Mutating a minibinder against a saposin B-type protein

The target was a saposin B-type domain-containing protein from Elapidae.

Target sequence, possibly a single domain: PHLVCDICKKVVQLAENMVENNNTEEQIIHQMVNVCYMLPHEVIPQCRDFVNSYGMAVLIMLLDATKPESVCIRFHFCPEDVSLSTSRCSYLFYIFCL

Starting binder: MSKAEEKVEKIFSKYIKKLDKLKVSDSKREHALQALQLLFQIVLEKIENAEDEEEQEKLAEMFEKAAESIIKAAAN

Modelled complex:
């Protein structure tokens, strides 16, 4: 459970930095894959699977002015703060509670 | 409604139908559906606020690529 959360956070951090530096979508996706090979050997396959599955989704989320730390929570890869999740369900993100 | 918005709606409908037909667990299906719905909402909003048709088409292409990747991941 925490492994995918950690991978997502690393990928989002890289993507945010590259968006701020005016890189193209293709460049960012390519570097997301490369960052996987910087991780411990045993997690590289899961990191590559994550990027292949959700790399473009991460970029779209960053276009929405979503805080990078919220991206992984909104995709349910990382756990939510209990107090925040109650507030978000009740009025801001009701489409996700349906 | 712009041509890009119509394209995104058709893409969303296409991949929702594909997801419904997949032989996958309920949890995988629900996770993929939630992701598709979130991206659909974001992309439509960005297209409505986009200044030119080139940006609108790029957003639609990004959504199609993201949807394809998510469905392939759900299918394993």
């Amino acid at each position: 459970p925490h492994l995918v959360c950690d991978i997502c956070k690393k990928v989002v951090q890289l993507a945010e930095n590259m968006v701020e530096n005016n890189n193209t979508e293709e460049q960012i996706i390519h570097q997301m894959v490369n960052v996987c090979y910087m991780l411990p050997h045993e997690v590289i396959p899961q990191c590559r699977d994550f990027v292949n599955s959700y790399g473009m989704a991460v970029l779209i989320m960053l276009l929405d002015a979503t805080k990078p730390e919220s991206v992984c929570i909104r995709f349910h890869f990382c756990p939510e703060d209990v107090s925040l999740s109650t507030s978000r369900c009740s009025y801001l993100f009701y489409i996700f509670c349906l | 409604m712009s041509k890009a918005e119509e394209k995104v709606e058709k893409i969303f409908s296409k991949y929702i139908k594909k997801l419904d037909k997949l032989k996958v667990s309920d949890s995988k299906r629900e996770h993929a559906l939630q992701a598709l719905q979130l991206l659909f909402q974001i992309v439509l909003e960005k297209i409505e606020n986009a200044e030119d048709e080139e940006e609108q088409e790029k957003l639609a292409e990004m959504f199609e690529k993201a949807a394809e990747s998510i469905i392939k991941a759900a299918a394993n």

All structures and binding outcomes here were computed predictions, not laboratory measurements.

The first design made M62Y and A73N in the starting binder, which served as the reference. Binder M62 had rested on target M56, I60 and L63, while A73 grazed target S53. The modelled interaction became much weaker, and the binder could not be placed reliably. A rigid ring may fit that hydrophobic patch less well than flexible methionine, though A73N could have contributed.

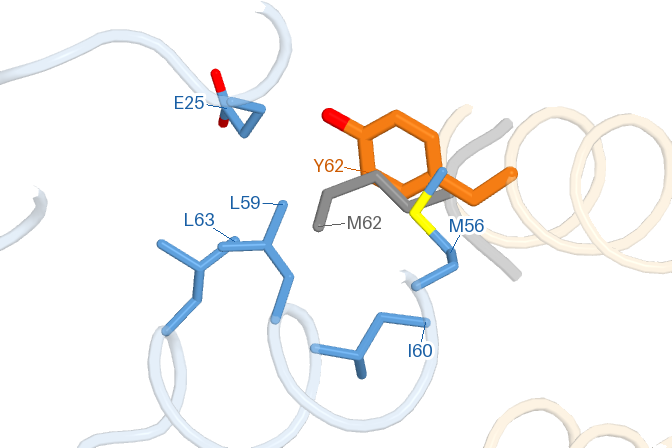
M62Y near target M56, I60 and L63, with the old side chain gray, the new one orange and target residues blue. These views use one predicted model apiece and draw its polar contacts as dashes; the text goes by what most predictions agree on, which may be fewer bonds.

The next design combined L38I, I42K and M62A. Binder L38 had touched target M61 and R74, I42 had touched target I60 and D64, and M62 had covered its hydrophobic patch. Predicted binding fell sharply, leaving no trustworthy complex. Shortening one side chain and charging another probably stripped nonpolar cover from target I60.

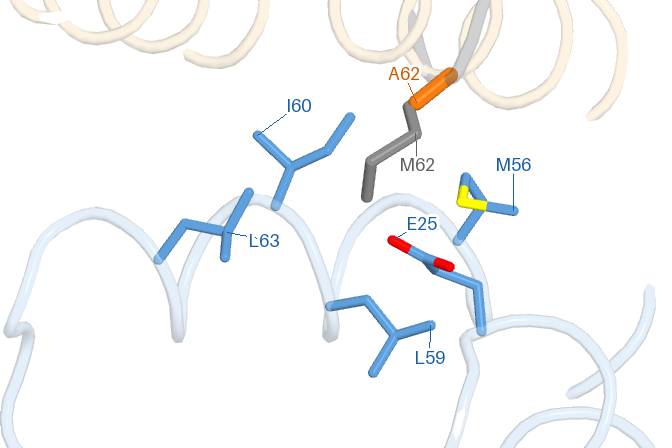
M62A laid onto the reference pose, beside target M56, I60 and L63.

A35I, L38Q and E45K all changed the binder's second helix. A35 had lain against target F75, L38 against target M61 and R74, and E45 near the likewise negative target D64. The modelled interaction grew much stronger, and this design became the reference. K45 formed a salt bridge with target D64, I35 reached target Y54 as well as F75, and Q38 hydrogen-bonded to the side chain and backbone of target R74. Binder Q34 also gained contacts with target F75 and H76, although H31 let go of target Y54. Turning repulsion into attraction, filling space beside aromatic rings and adding hydrogen bonds could each have helped.

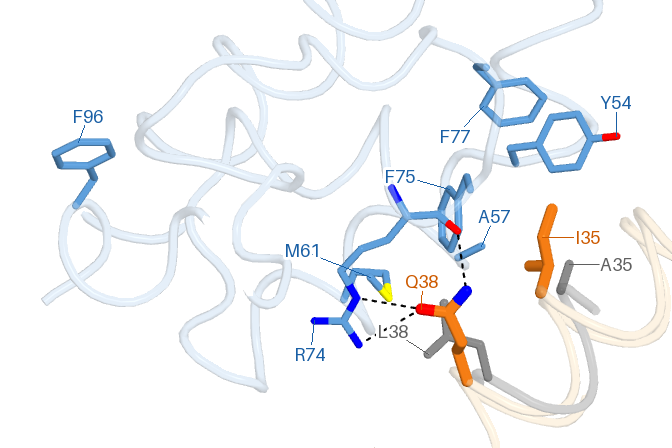
L38Q and A35I among target Y54, M61, R74 and F75.

With those mutations kept, H31I and Q34V replaced two hydrogen-bond partners of the target F75 backbone, which had also touched target F77 and H76, respectively. The modelled interaction weakened. I31 only brushed the target, and V34 kept just the H76 contact. Neither new side chain can hydrogen-bond, so leaving that backbone without either partner may have been the cost.

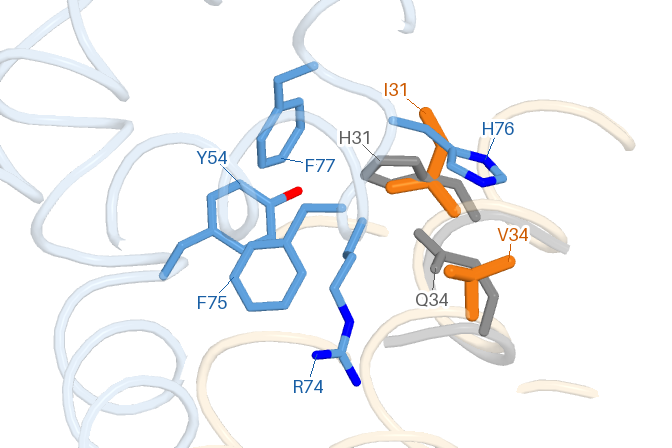
Q34V and H31I beside target F75, H76 and F77.

Q34H, I42Y and A73V followed. Binder Q34 had met target F75 and H76, I42 had sat on target I60, M61 and D64, and A73 had skimmed target S53 and Y54. The result was a weaker modelled interaction. H34 hydrogen-bonded to target R74 and H76, Y42 did so to target D64, and V73 touched target S53. However, the binder lost its K45 salt bridge, Q38 backbone bond and V43 contact with target I60, perhaps because the bulky tyrosine disturbed its neighbours.

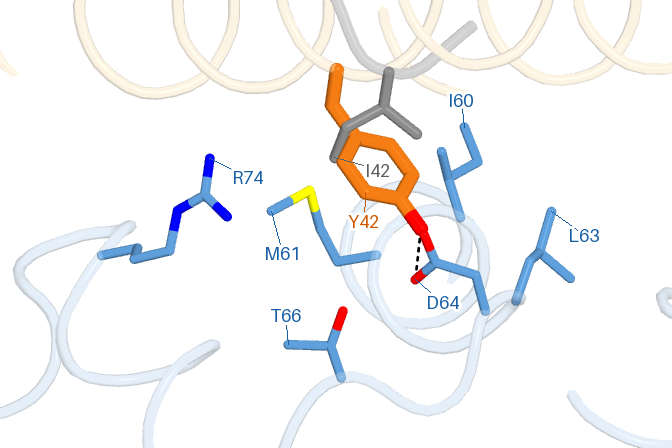
I42Y against target I60, M61 and D64.

Another design carried Q34T, F63H and I70V. Binder Q34 had bonded to the target F75 backbone, F63 had scarcely reached target I60, and I70 had leaned on target Y54. Predicted binding declined. T34 made only glancing contacts, H63 stayed marginal and V70 still met target Y54. Since F63 hardly touched the target, a polar replacement may have unsettled the binder's own packing, but the contacts did not settle the cause.

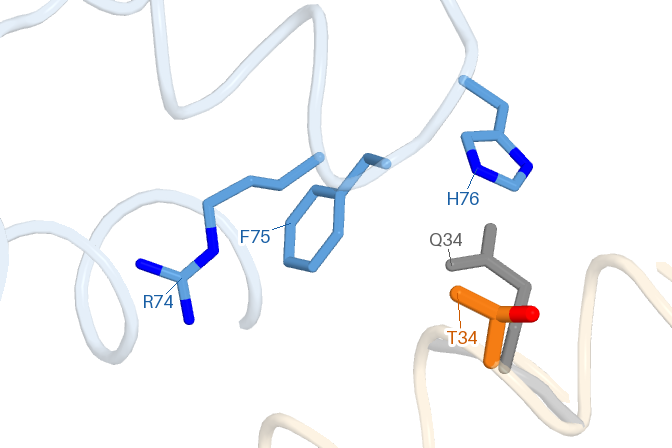
Q34T near target R74, F75 and H76.

L39K and S69N came next. Binder L39 had nestled among target A57, I60, M61 and F75, and S69 had touched target S53. The modelled interaction was far weaker, with no dependable binding arrangement. Lysine was the likelier cause, because burying a charge among nonpolar groups removes its water without supplying a partner.

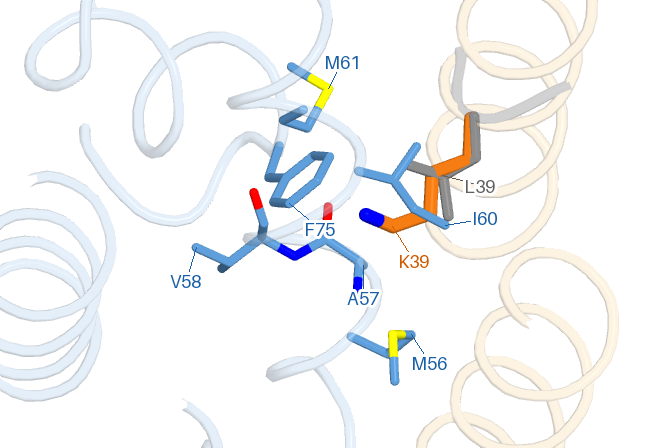
L39K laid onto the reference pose, among target A57, I60, M61 and F75.

V8A, Q34F and K46R were tried together. Binder V8, in the first helix, had no lasting target contact, Q34 had met target F75 and H76, and K46 had lain along target L63 and bonded to its backbone. This weakened the modelled interaction. A8 stayed off the interface, while F34 and R46 touched target H76 and L63, respectively, without hydrogen bonds. Binder Q38 lost its backbone bond too, and these losses may have added up.

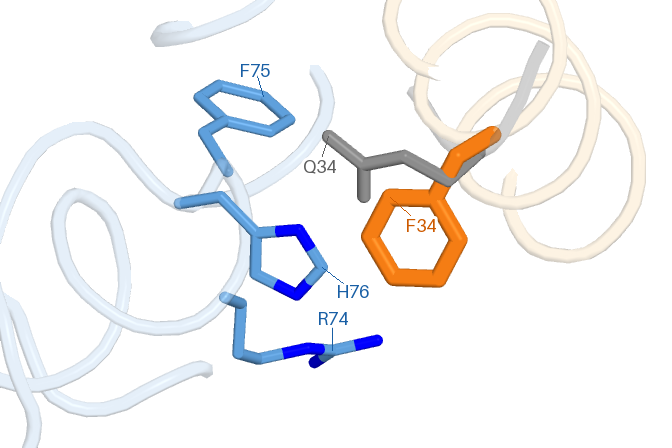
Q34F beside target R74, F75 and H76.

K46R then appeared with K65R and A66D. Binder K46 had held target L63, K65 had formed a salt bridge with target E26, and both K65 and A66 had touched target M56. Predicted binding dropped steeply, and no reliable complex emerged. The arginines preserved charge, and K46R had earlier allowed a defined complex, so aspartate pressed against nonpolar target M56 was the main suspect.

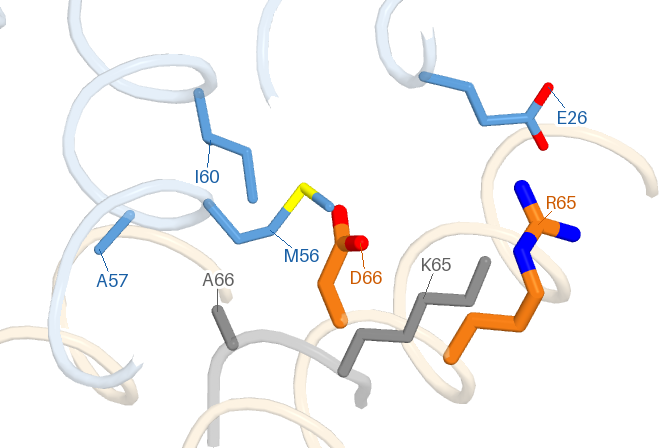
A66D and K65R near target E26 and M56.

The following design paired I42V with S69N. Binder I42 had contacted target I60, M61 and D64, and S69 had contacted target S53. The modelled interaction strengthened, making this the new reference. V42 kept the same partners with less bulk, and N69 added a hydrogen bond to the target N52 backbone. Binder K58 also settled against target E25, and M62 against target L59. Either the longer reach of asparagine or an easier fit around valine could explain the gain.

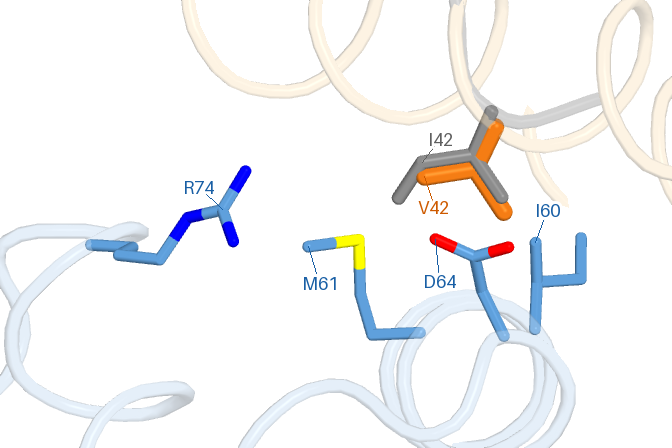
I42V against target I60, M61 and D64.

On that background came Q38E, M62R and N69E. Binder Q38 had hydrogen-bonded to target R74, M62 had spanned target E25, M56, L59, I60 and L63, and N69 had bonded to target N52. The modelled interaction lost strength, even though E38 formed a salt bridge with target R74 and R62 with target E25. E69 moved its backbone bond to target M56, and the bonds from binder positions 34 and 38 to the target backbone vanished. The new ion pairs probably did not repay those losses and the cost of partly burying charges.

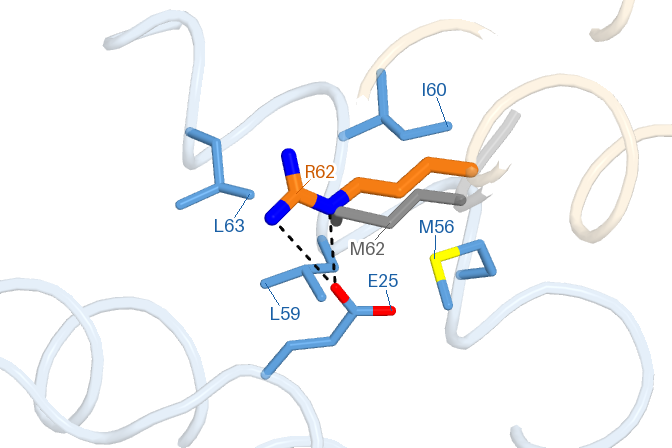
M62R among target E25, M56, I60 and L63.

H31Y, K58H and N69T altered residues near both ends of the interface. Binder H31 had met target F75 and F77, K58 had formed a salt bridge with target E25, and N69 had bonded to target N52. Modelled binding came out weaker. Y31 kept the backbone bond to target F75 and reached target Y54 and I95, T69 bonded to target S53, and H58 made only a hydrogen bond to target E25. Losing the salt bridge, along with the contacts of binder Q34, may have outweighed the added packing.

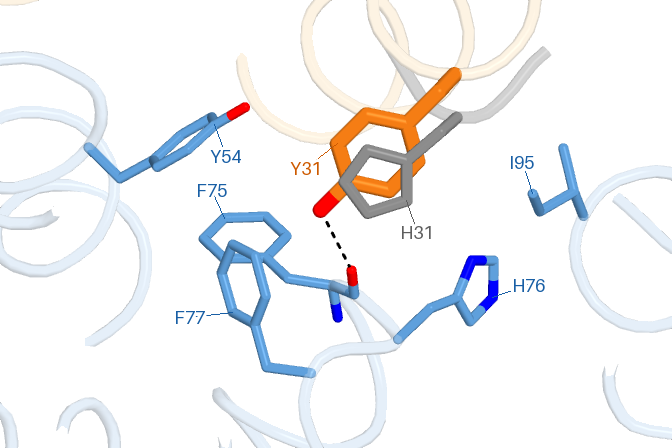
H31Y near target Y54, F75, F77 and I95.

L39Y and K58N replaced the binder leucine lying on target A57, I60 and M61 and the lysine paired with target E25. A much weaker modelled interaction followed, with the binder's placement uncertain. Together with the L39K design, this suggested a site that tolerates neither charge nor a large polar ring, though removing the salt bridge may also have mattered.

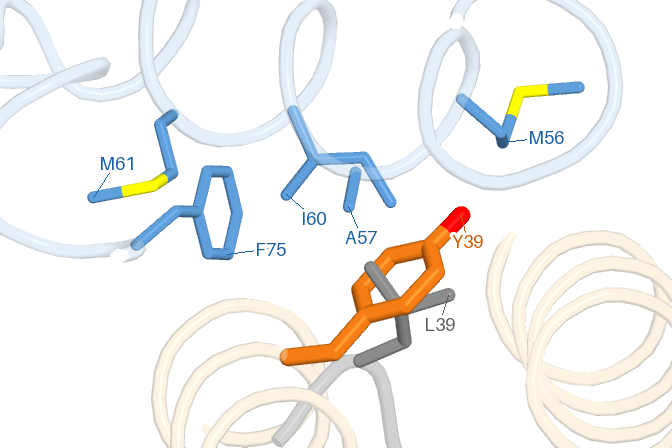
L39Y among target A57, I60, M61 and F75.

Q34S and N69G shortened two binder residues that had bonded to the target backbone, at F75 and N52. The modelled interaction was about unchanged, and the reference stayed. Both new residues made only faint contact, but binder K65, A66 and A73 gained packing on target M56, A57 and Y54, respectively. A closer approach of the third helix may have compensated, so neither hydrogen bond appeared indispensable.

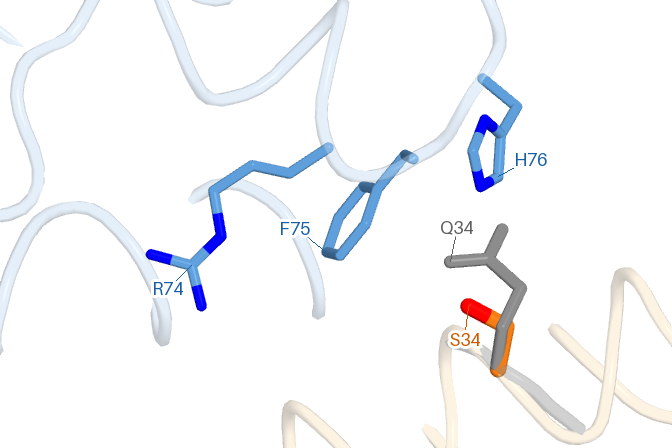
Q34S near target R74, F75 and H76.

K58H was also combined with A66F. Binder K58 had paired with target E25, and A66 had sat against target M56. Predicted binding weakened greatly, and no credible complex formed. K58H had previously left the binder in place, which pointed to phenylalanine crowding a gap suited to alanine.

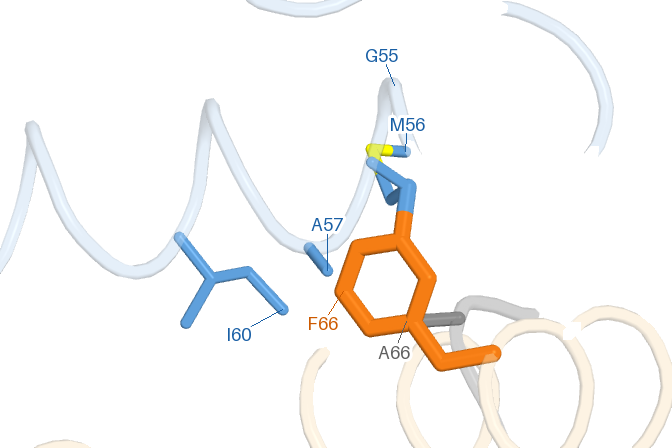
A66F beside target G55, M56, A57 and I60.

Q38M and M62I changed the binder's hydrogen-bond partner for target R74 and its cover for the patch around target I60. The modelled interaction got weaker. M38 lay against target M61, R74 and F75 without hydrogen bonds, while I62 reached only target E25 and I60. Both the missing bonds and the shorter reach of branched isoleucine plausibly contributed.

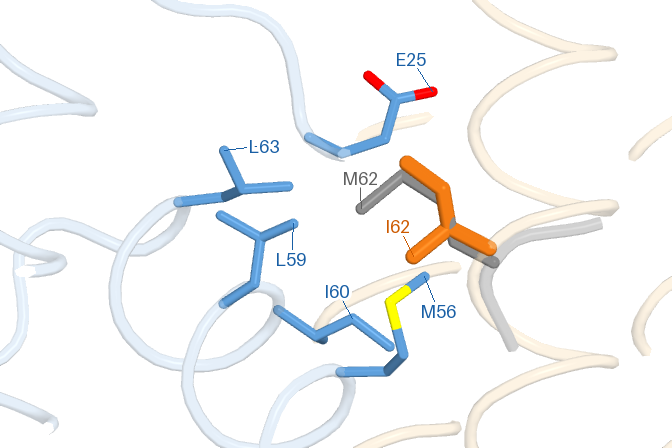
M62I near target E25, M56, L59, I60 and L63.

The best design overall carried A35I, L38Q, I42V, E45K and S69N. Its interface was confidently predicted, and its modelled interaction was much stronger than that of the starting binder.

Final binder: MSKAEEKVEKIFSKYIKKLDKLKVSDSKREHALQILQQLFQVVLKKIENAEDEEEQEKLAEMFEKAAENIIKAAAN

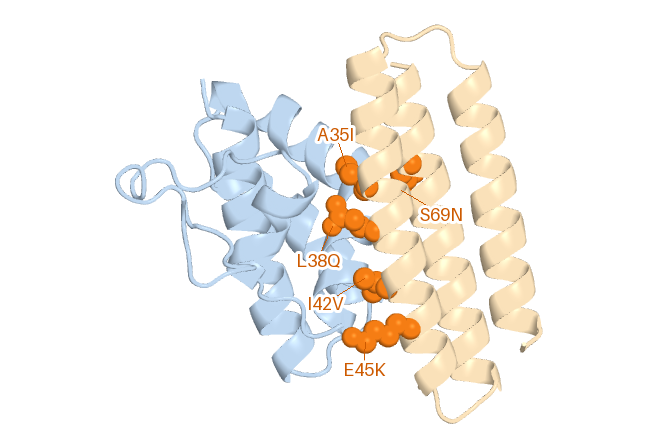
The final complex, with the target pale blue, the binder pale orange and the mutated side chains as orange spheres.

The predictions favored a nonpolar centre on the binder's second and third helices: L39, V42 and V43 around target I60, a long, flexible M62 across target M56, L59 and L63, a small A66 against target M56, and I35 and I70 by target Y54. Around this centre they favored lysines at binder positions 45 and 58, facing target D64 and E25, and hydrogen bonds from H31, Q38, K46 and N69 to the target backbone. Binder Q34 added another such bond, although it and N69 could be shortened together at no clear cost.

The predictions argued against charge or large rings at binder positions 39 and 66, against replacing M62, and against trading established contacts for extra salt bridges. Because every design changed several residues at once, each of these single-position preferences remained an inference.